The target, a DUF3168 domain-containing protein from Maritalea: MADFALNLQTELVELLRNDAALTALIGSNKVFDAPRRGQRPPFIIIKSHDFSPRDAIATSLYDHEVELEFWHARGARELGFQVAERVVDLFLAYPFGVNFRAVRQNHRHTKTSIEQRTGWAKTLIGLRMTIEPLS

The starting binder, a nanobody (VHH): QVQLQESGGGLVQAGGSLRLSCAASGRTSSLAGMAWFRQTPGKEREFVAAITWDNGETLYADSVKGRLTISRGNAKNTVSLQMNVLKPDDTAVYYCAAQVKDGDYVENYWGQGTQVTVSS

Predicted structure:
Amino acid sequence: MADFALNLQTELVELLRNDAALTALIGSNKVFDAPRRGQRPPFIIIKSHDFSPRDAIATSLYDHEVELEFWHARGARELGFQVAERVVDLFLAYPFGVNFRAVRQNHRHTKTSIEQRTGWAKTLIGLRMTIEPLS
Amino acid sequence: QVQLQESGGGLVQAGGSLRLSCAASGRTSSLAGMAWFRQTPGKEREFVAAITWDNGETLYADSVKGRLTISRGNAKNTVSLQMNVLKPDDTAVYYCAAQVKDGDYVENYWGQGTQVTVSS
């Protein structure tokens, strides 16, 4: 049974890259599907993507948990909150499902921390979606 | 539970127009938005357009900008897709989708689709 993890990542990255409000906040081409070496903040990456079957009995439903990570300047706390809010608003309002049926989605958490070795701030955005195959 | 019913599909000549409609019924008190997708036989389903319910913001696929317009319909919980200057490449089954808030979740519902055929 296909889990559609790559399809979700593709739709999510394109959604964020194409949003004018996000582009105004962090610049063009600042959203990536994987950690990037040498990339200077600000940028957003998919930090992790976990998925598992929702039910052990005859189900095609998969629960996906995607953790986005927004790297930004330590003194840009407001930017961190603004970006996280826009990302969540887009995720909750966008009708995902080019290659799958998005059953439901929600925002799990937003967490902010400072990376001690570099001094950059990180804002973690936890997102969840339940997915099934198209019929 | 939400049910969606599409209507307005049909056969039209290239350059012509069609207006699709989709009505949501059932538990619609927390409707958050509605959208259209389409699928051509042998191709992947693609996003067409979406509209949010609270502020009416719209989103369009690049392939349809300037030709297709999504709007709220006159009837309650209805969305329309005005399709102008239709091309043969617009031939597809058009699916309606609706988003409903349920606690901390946004739940998605899908219609059965309506056929649009554009002849050359």

The site centered on target residues L92 to N106, running from a helix through a loop into a strand. The nanobody's framework and CDR residues gathered around the loop's P95, while CDR3 lay along the strand and made backbone hydrogen bonds with it. Residues are numbered sequentially along each chain, without an antibody numbering scheme.

Every structure and binding effect described here was computed, and nothing was measured. Each candidate was made from, and compared with, the working design, meaning the best nanobody up to that point.

## Candidate 1: Q99L + V106T

In CDR3, Q99 hydrogen-bonded to the backbone of target L92 and Y94 and touched A93. Binder V106 rested against target L92 and paired its backbone with target Q105. Together, the edits were expected to hurt badly. No reliable bound structure emerged, so the damage could not be traced to either edit.

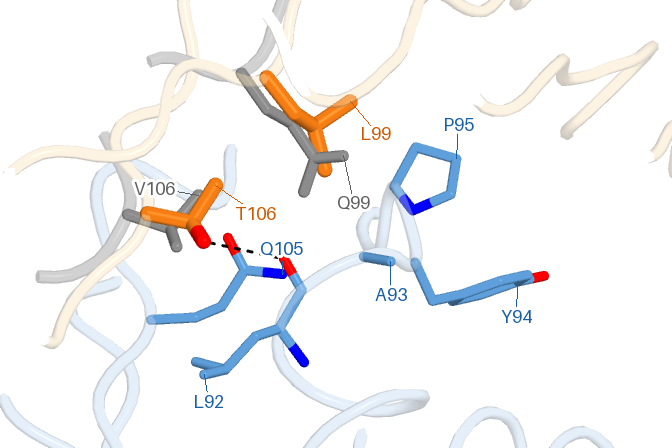
Q99L + V106T near target L92, A93, Y94 and Q105, with old side chains in gray, new ones in orange and target residues in blue. Dashes in these pictures mark polar contacts in a single prediction; the description keeps to bonds found in a majority of the models.

## Candidate 2: D104Y + E107D

Also in CDR3, D104 grazed target Q105, N106 and H107, while E107 lay against target R104 and formed a salt bridge with it. This pair was expected to hurt. The shorter D107 kept the salt bridge but lost the packing, and Y104 added only a faint touch of target L92. The tyrosine may have brought bulk with little to rest on.

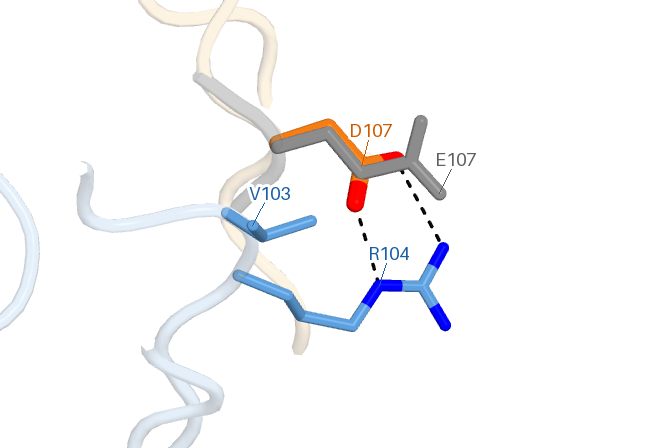
E107D beside target V103 and R104.

## Candidate 3: D104N + E107D

The salt-bridging E107 was shortened again, and D104, at the fringe of the interface, became asparagine. The combination was expected to help, and it became the working design.

N104 still only brushed the target, D107 kept the bridge to target R104, and binder D102 gained its own bridge to that arginine. Candidates 2 and 3 differed only at binder position 104, so asparagine suited it better than tyrosine, though the faint contacts there did not show why. The effect of E107D alone remained unknown.

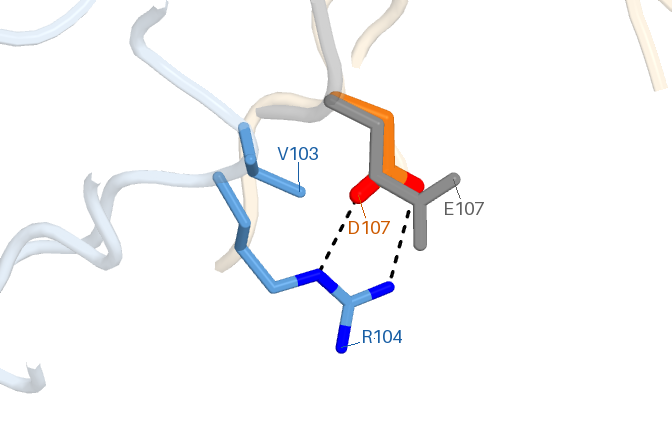
E107D with target V103 and R104.

## Candidate 4: Q99L + G103E

Binder Q99 now hydrogen-bonded to the backbone of target Y94, and G103, further along CDR3, had no lasting contact. These edits were expected to help, and both were carried forward.

L99 settled against target A93 and P95, while E103 found no steady partner. Binder D102 lost its salt bridge, and N108 shifted a hydrogen bond from the backbone of target A102 to that of V103. Leucine plausibly suited the nonpolar patch, although neither edit was tested alone. Its presence here also cast suspicion on V106T in candidate 1.

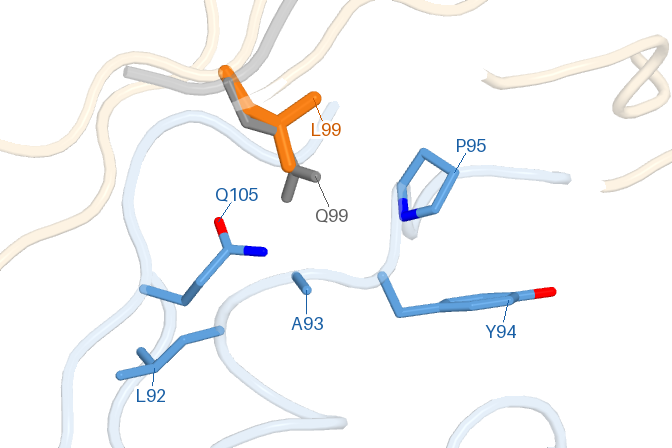
Q99L among target L92, A93, Y94 and P95.

## Candidate 5: N108Q

N108 in CDR3 sat against target A102 and V103, hydrogen-bonding to V103 through both backbone and side chain, and also to target Q105. Lengthening it by one carbon was expected to hurt. Q108 kept the backbone pairing and the bond to Q105, but lost its packing and side-chain bond with V103. The amide probably reached too far to fit the strand as closely.

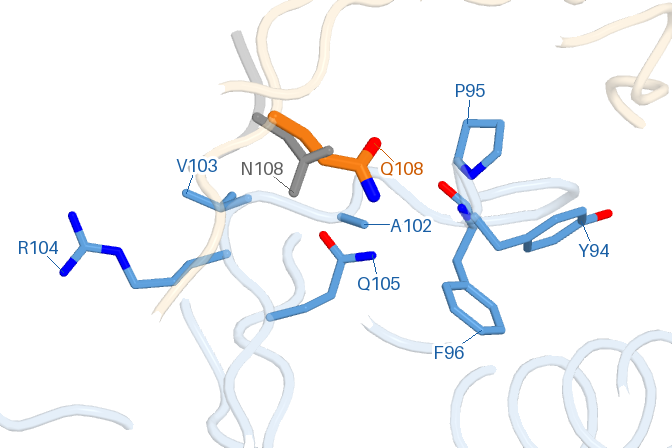
N108Q alongside target A102, V103 and Q105.

## Candidate 6: Y105W

The CDR3 residue Y105 lay across target R104 and N106. Tryptophan in its place was expected to help, and it joined the working design.

W105 kept those partners and also reached target Q105 and R128. The larger ring likely covered more of the strand surface, where arginines offer flat groups that stack well with aromatics. Other contacts shifted too: binder E57 gained a salt bridge to target R86 but neared the like-charged D19, and binder W110 lost a hydrogen bond.

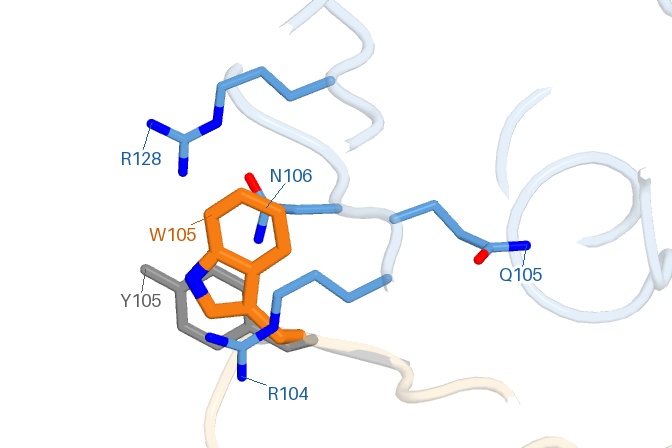
Y105W with target R104, Q105, N106 and R128.

## Candidate 7: G33V

G33 in CDR1 had no consistent contact with the target. Giving it a valine side chain was expected to help, so the edit was kept. V33 met target A93, probably extending the nonpolar contact that binder L99 made there. Elsewhere, framework E44 picked up target V98, while binder E57 left both its charged neighbors and F47 lost touch with target Y94.

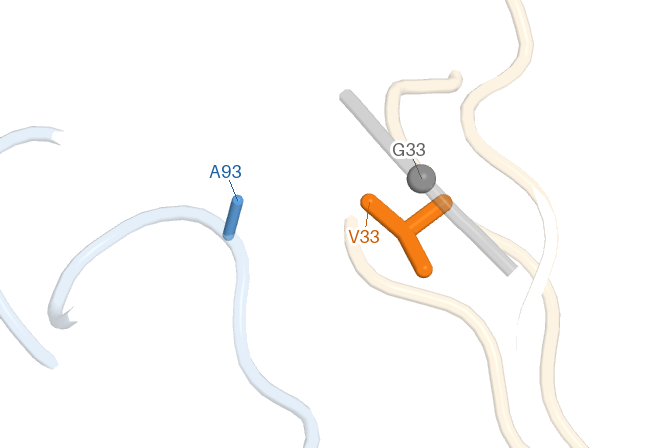
G33V next to target A93.

## Candidate 8: L99I

By now, binder L99 touched target A93, Y94 and P95. The swap to its isomer was expected to hurt. I99 held on to A93 and P95 but missed Y94, and binder W105 lost target Q105 and R128. Since both side chains are similarly hydrophobic, shape was the likely cause: isoleucine branches closer to the backbone.

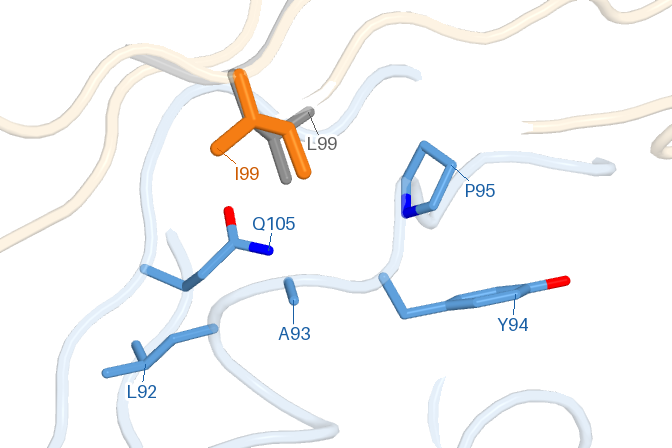
L99I beside target A93, Y94 and P95.

## Candidate 9: A50F + W105R

A50 in CDR2 made only glancing contact with target P95, whereas W105 spread over target R104, Q105, N106 and R128. The two edits were expected to hurt severely, and the nanobody could not be placed with confidence. Phenylalanine may have crowded the proline, or the new arginine may have been repelled by the target's own. The result could not separate these possibilities.

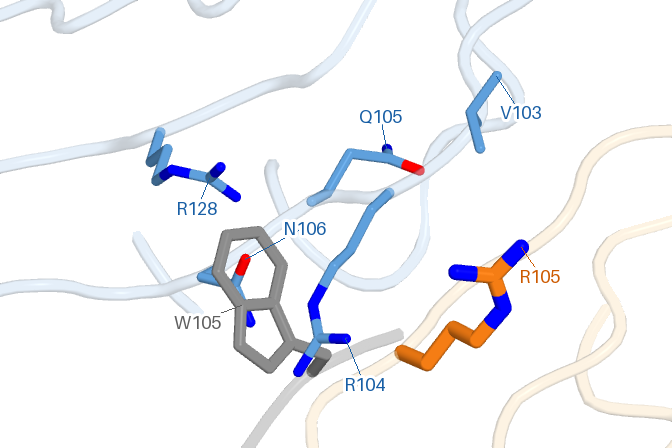
W105R near target R104, Q105, N106 and R128.

## Candidate 10: L59M + W105S

L59 in CDR2 leaned on target Y94, and W105 covered the strand surface between target R104 and R128. Methionine and serine in their places were expected to hurt. M59 still reached Y94. S105 hydrogen-bonded to target R104 and touched N106, but left Q105 and R128 uncovered. Losing the broad ring seemed the likelier cost, though the methionine may have contributed.

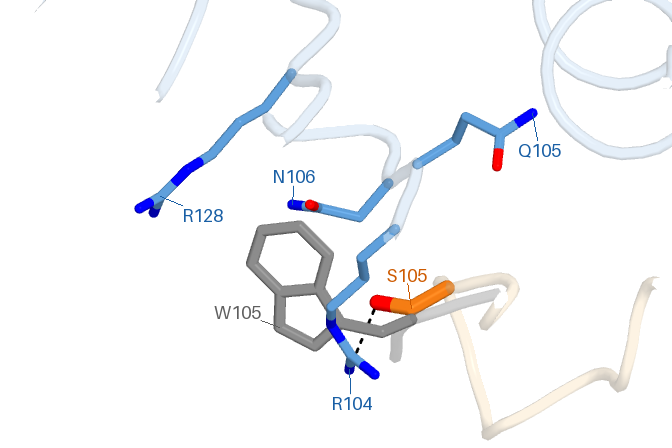
W105S with target R104, Q105, N106 and R128.

## Candidate 11: D102L + V106I

In CDR3, D102 only skimmed target R104, while V106 nestled against target L92 and Q105 and shared a backbone hydrogen bond with the latter. This candidate was expected to hurt binding. L102 had no steady partner, and I106 kept the valine's contacts. Further off, binder E44 lost its packing against target V98 and N99, and binder L99 lost target Y94. A small shift in the fit was possible, but the contacts at the edited positions explained little.

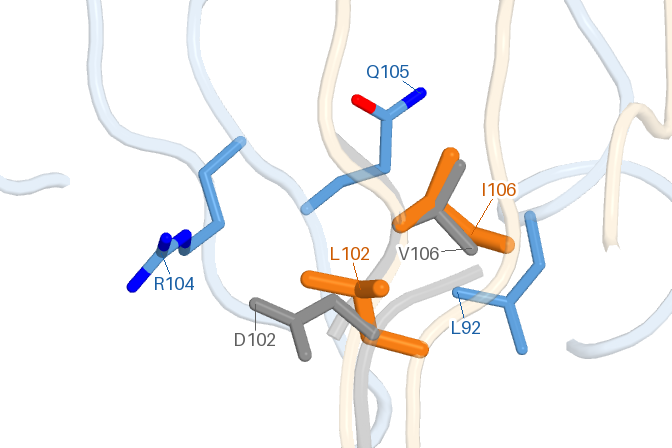
D102L + V106I near target L92, R104 and Q105.

## Candidate 12: N104H + V106Q

Binder N104 lightly brushed target Q105 and N106, and V106 sat against target L92 and Q105. Editing both was expected to hurt a great deal. There was no trustworthy complex to inspect. A longer, polar glutamine beside the target's leucine was a plausible problem, but the histidine could not be cleared.

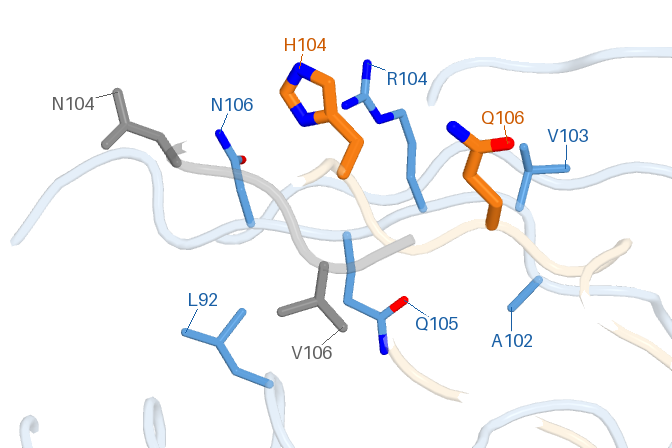
N104H + V106Q laid onto the earlier design's pose, with target L92, Q105 and N106.

## Candidate 13: L99W

Binder L99, which spanned target A93, Y94 and P95, became tryptophan. The edit was expected to hurt substantially. W99 retained only P95, binder A35 lost its own contact with that proline, and framework R45 lost a hydrogen bond to the backbone of target G97. The ring was probably too large for the space and disturbed the fit around the loop.

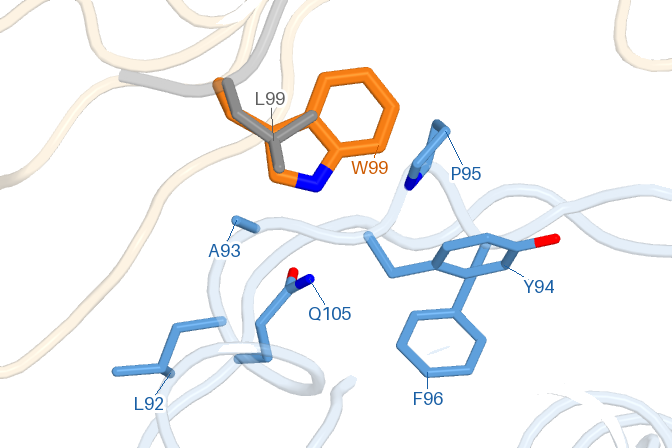
L99W among target A93, Y94, P95 and F96.

## Candidate 14: V106D

This time V106, the binder's contact with target L92 and Q105, was edited alone. Aspartate there was expected to hurt sharply, and no dependable binding arrangement was found. Burying a charge against leucine is costly, so the position likely needed a nonpolar side chain. That reading also fitted the paired edits that put threonine or glutamine here.

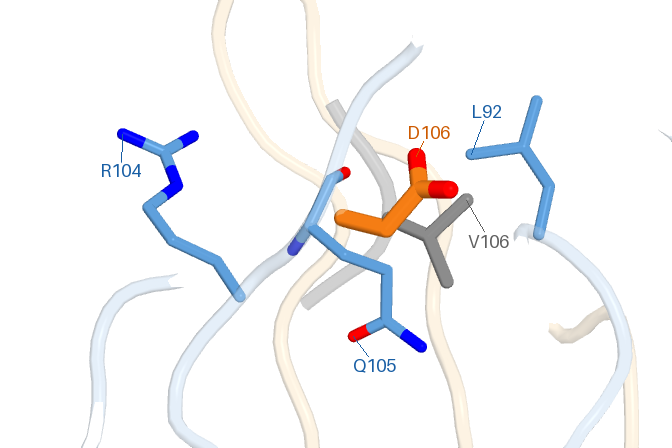
V106D laid onto the earlier design's pose, with target L92, R104 and Q105.

## Candidate 15: L99V + V106I

Binder L99, on target A93, Y94 and P95, lost a carbon, while V106, on target L92 and Q105, gained one. The exchange was expected to hurt greatly, and it left the bound structure uncertain. Valine may have shared isoleucine's awkward branching at position 99, with less reach. V106I had also appeared in an unfavorable pair before, so either edit could have mattered.

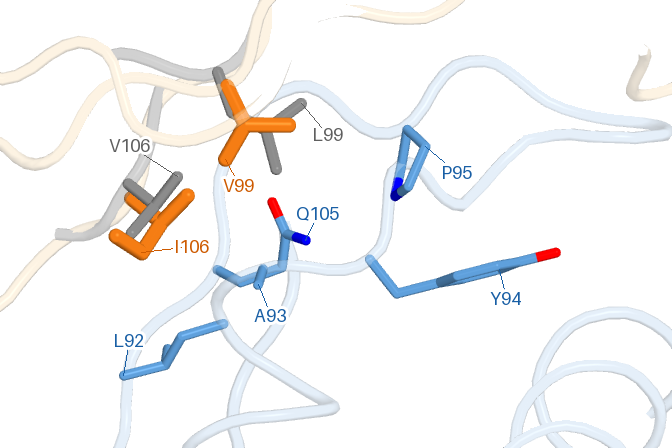
L99V + V106I near target L92, A93, Y94, P95 and Q105.

## Candidate 16: L59F

L59 was CDR2's contact with target Y94. An aromatic ring at this position was expected to hurt. F59 lost Y94 and merely grazed target R86. Framework F47 moved from target P95 to Y94, and both F37 and W110 lost target G97, suggesting that the extra bulk unsettled the framework's seat on the loop.

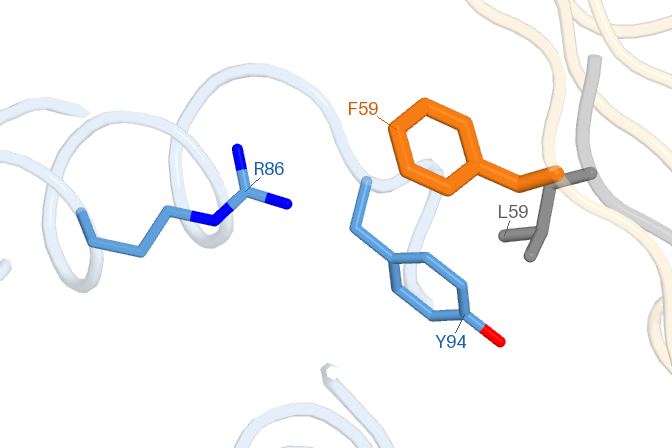
L59F with target R86 and Y94.

## Candidate 17: D107L

In the working design, D107 both touched target R104 and formed a salt bridge with it. Replacing it with leucine was expected to hurt. L107 still lay against the arginine but could not pair with its charge, and binder F37 and W110 lost target G97. The acidic group therefore seemed to supply something that nonpolar contact alone could not.

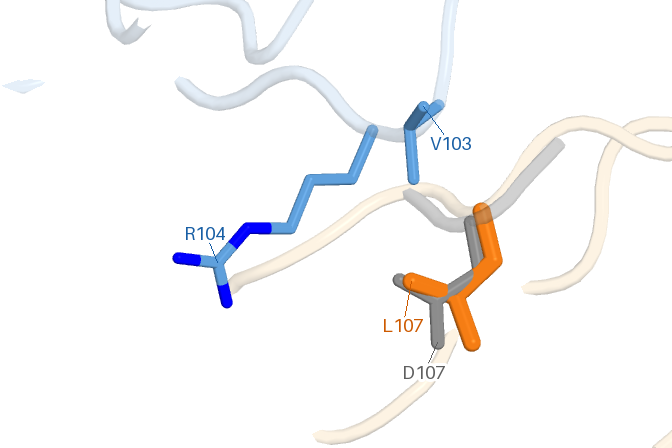
D107L beside target V103 and R104.

## Candidate 18: W105M + N108S

Binder W105 covered target R104, Q105, N106 and R128, and binder N108 engaged target A102, V103 and Q105. Smaller side chains at both positions were expected to hurt. M105 reached only target R104 and N106. S108 kept the backbone pairing and the bond to target Q105, but lost A102 and the side-chain bond to V103. Each edit thinned the interface, and both may have contributed.

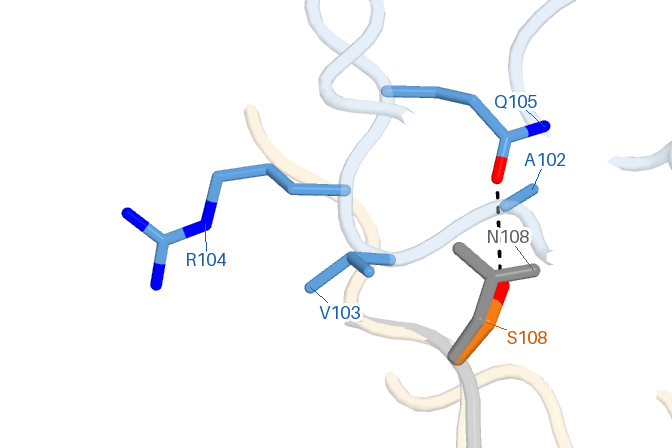
N108S alongside target A102, V103, R104 and Q105.

## The final design

The best design overall was candidate 7: QVQLQESGGGLVQAGGSLRLSCAASGRTSSLAVMAWFRQTPGKEREFVAAITWDNGETLYADSVKGRLTISRGNAKNTVSLQMNVLKPDDTAVYYCAALVKDENWVDNYWGQGTQVTVSS

It carried G33V + Q99L + G103E + D104N + Y105W + E107D. Relative to the starting nanobody, these edits together were expected to help greatly, and the interface was predicted with confidence.

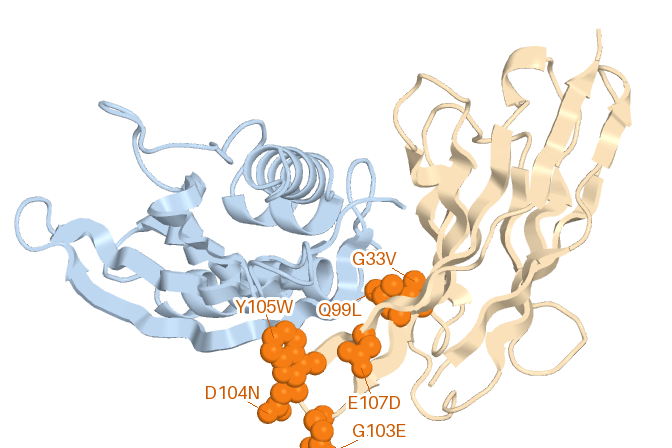
The whole final complex, with the target in pale blue, the binder in pale orange and side chains that differ from the start as orange spheres.

## What this target wants

Around target A93, Y94 and P95, the predictions favored closely fitted nonpolar side chains: valine at binder position 33 and leucine at 59 and 99. Binder A35, F37 and F47 surrounded the proline, while framework E44, R45 and W110 added hydrogen bonds further along the site. Extra bulk, as in L59F or L99W, was disfavored, and so was the changed branching of L99I.

Along the target strand, the predictions favored a CDR3 that paired its backbone with target V103 and Q105. The preferred binder side chains were a broad aromatic at 105 to span target R104 and R128, valine at 106 against target L92, an acid at 107 for target R104, and asparagine's short amide at 108. Binder E103 and N104 came along in favorable pairs but made little contact, so their roles stayed unclear.

The edits to avoid, by these predictions, were an acid at binder position 106, removal of the acid at 107 and a longer amide at 108. Every candidate that replaced V106 or W105 was also expected to hurt, although most of that evidence came from paired edits.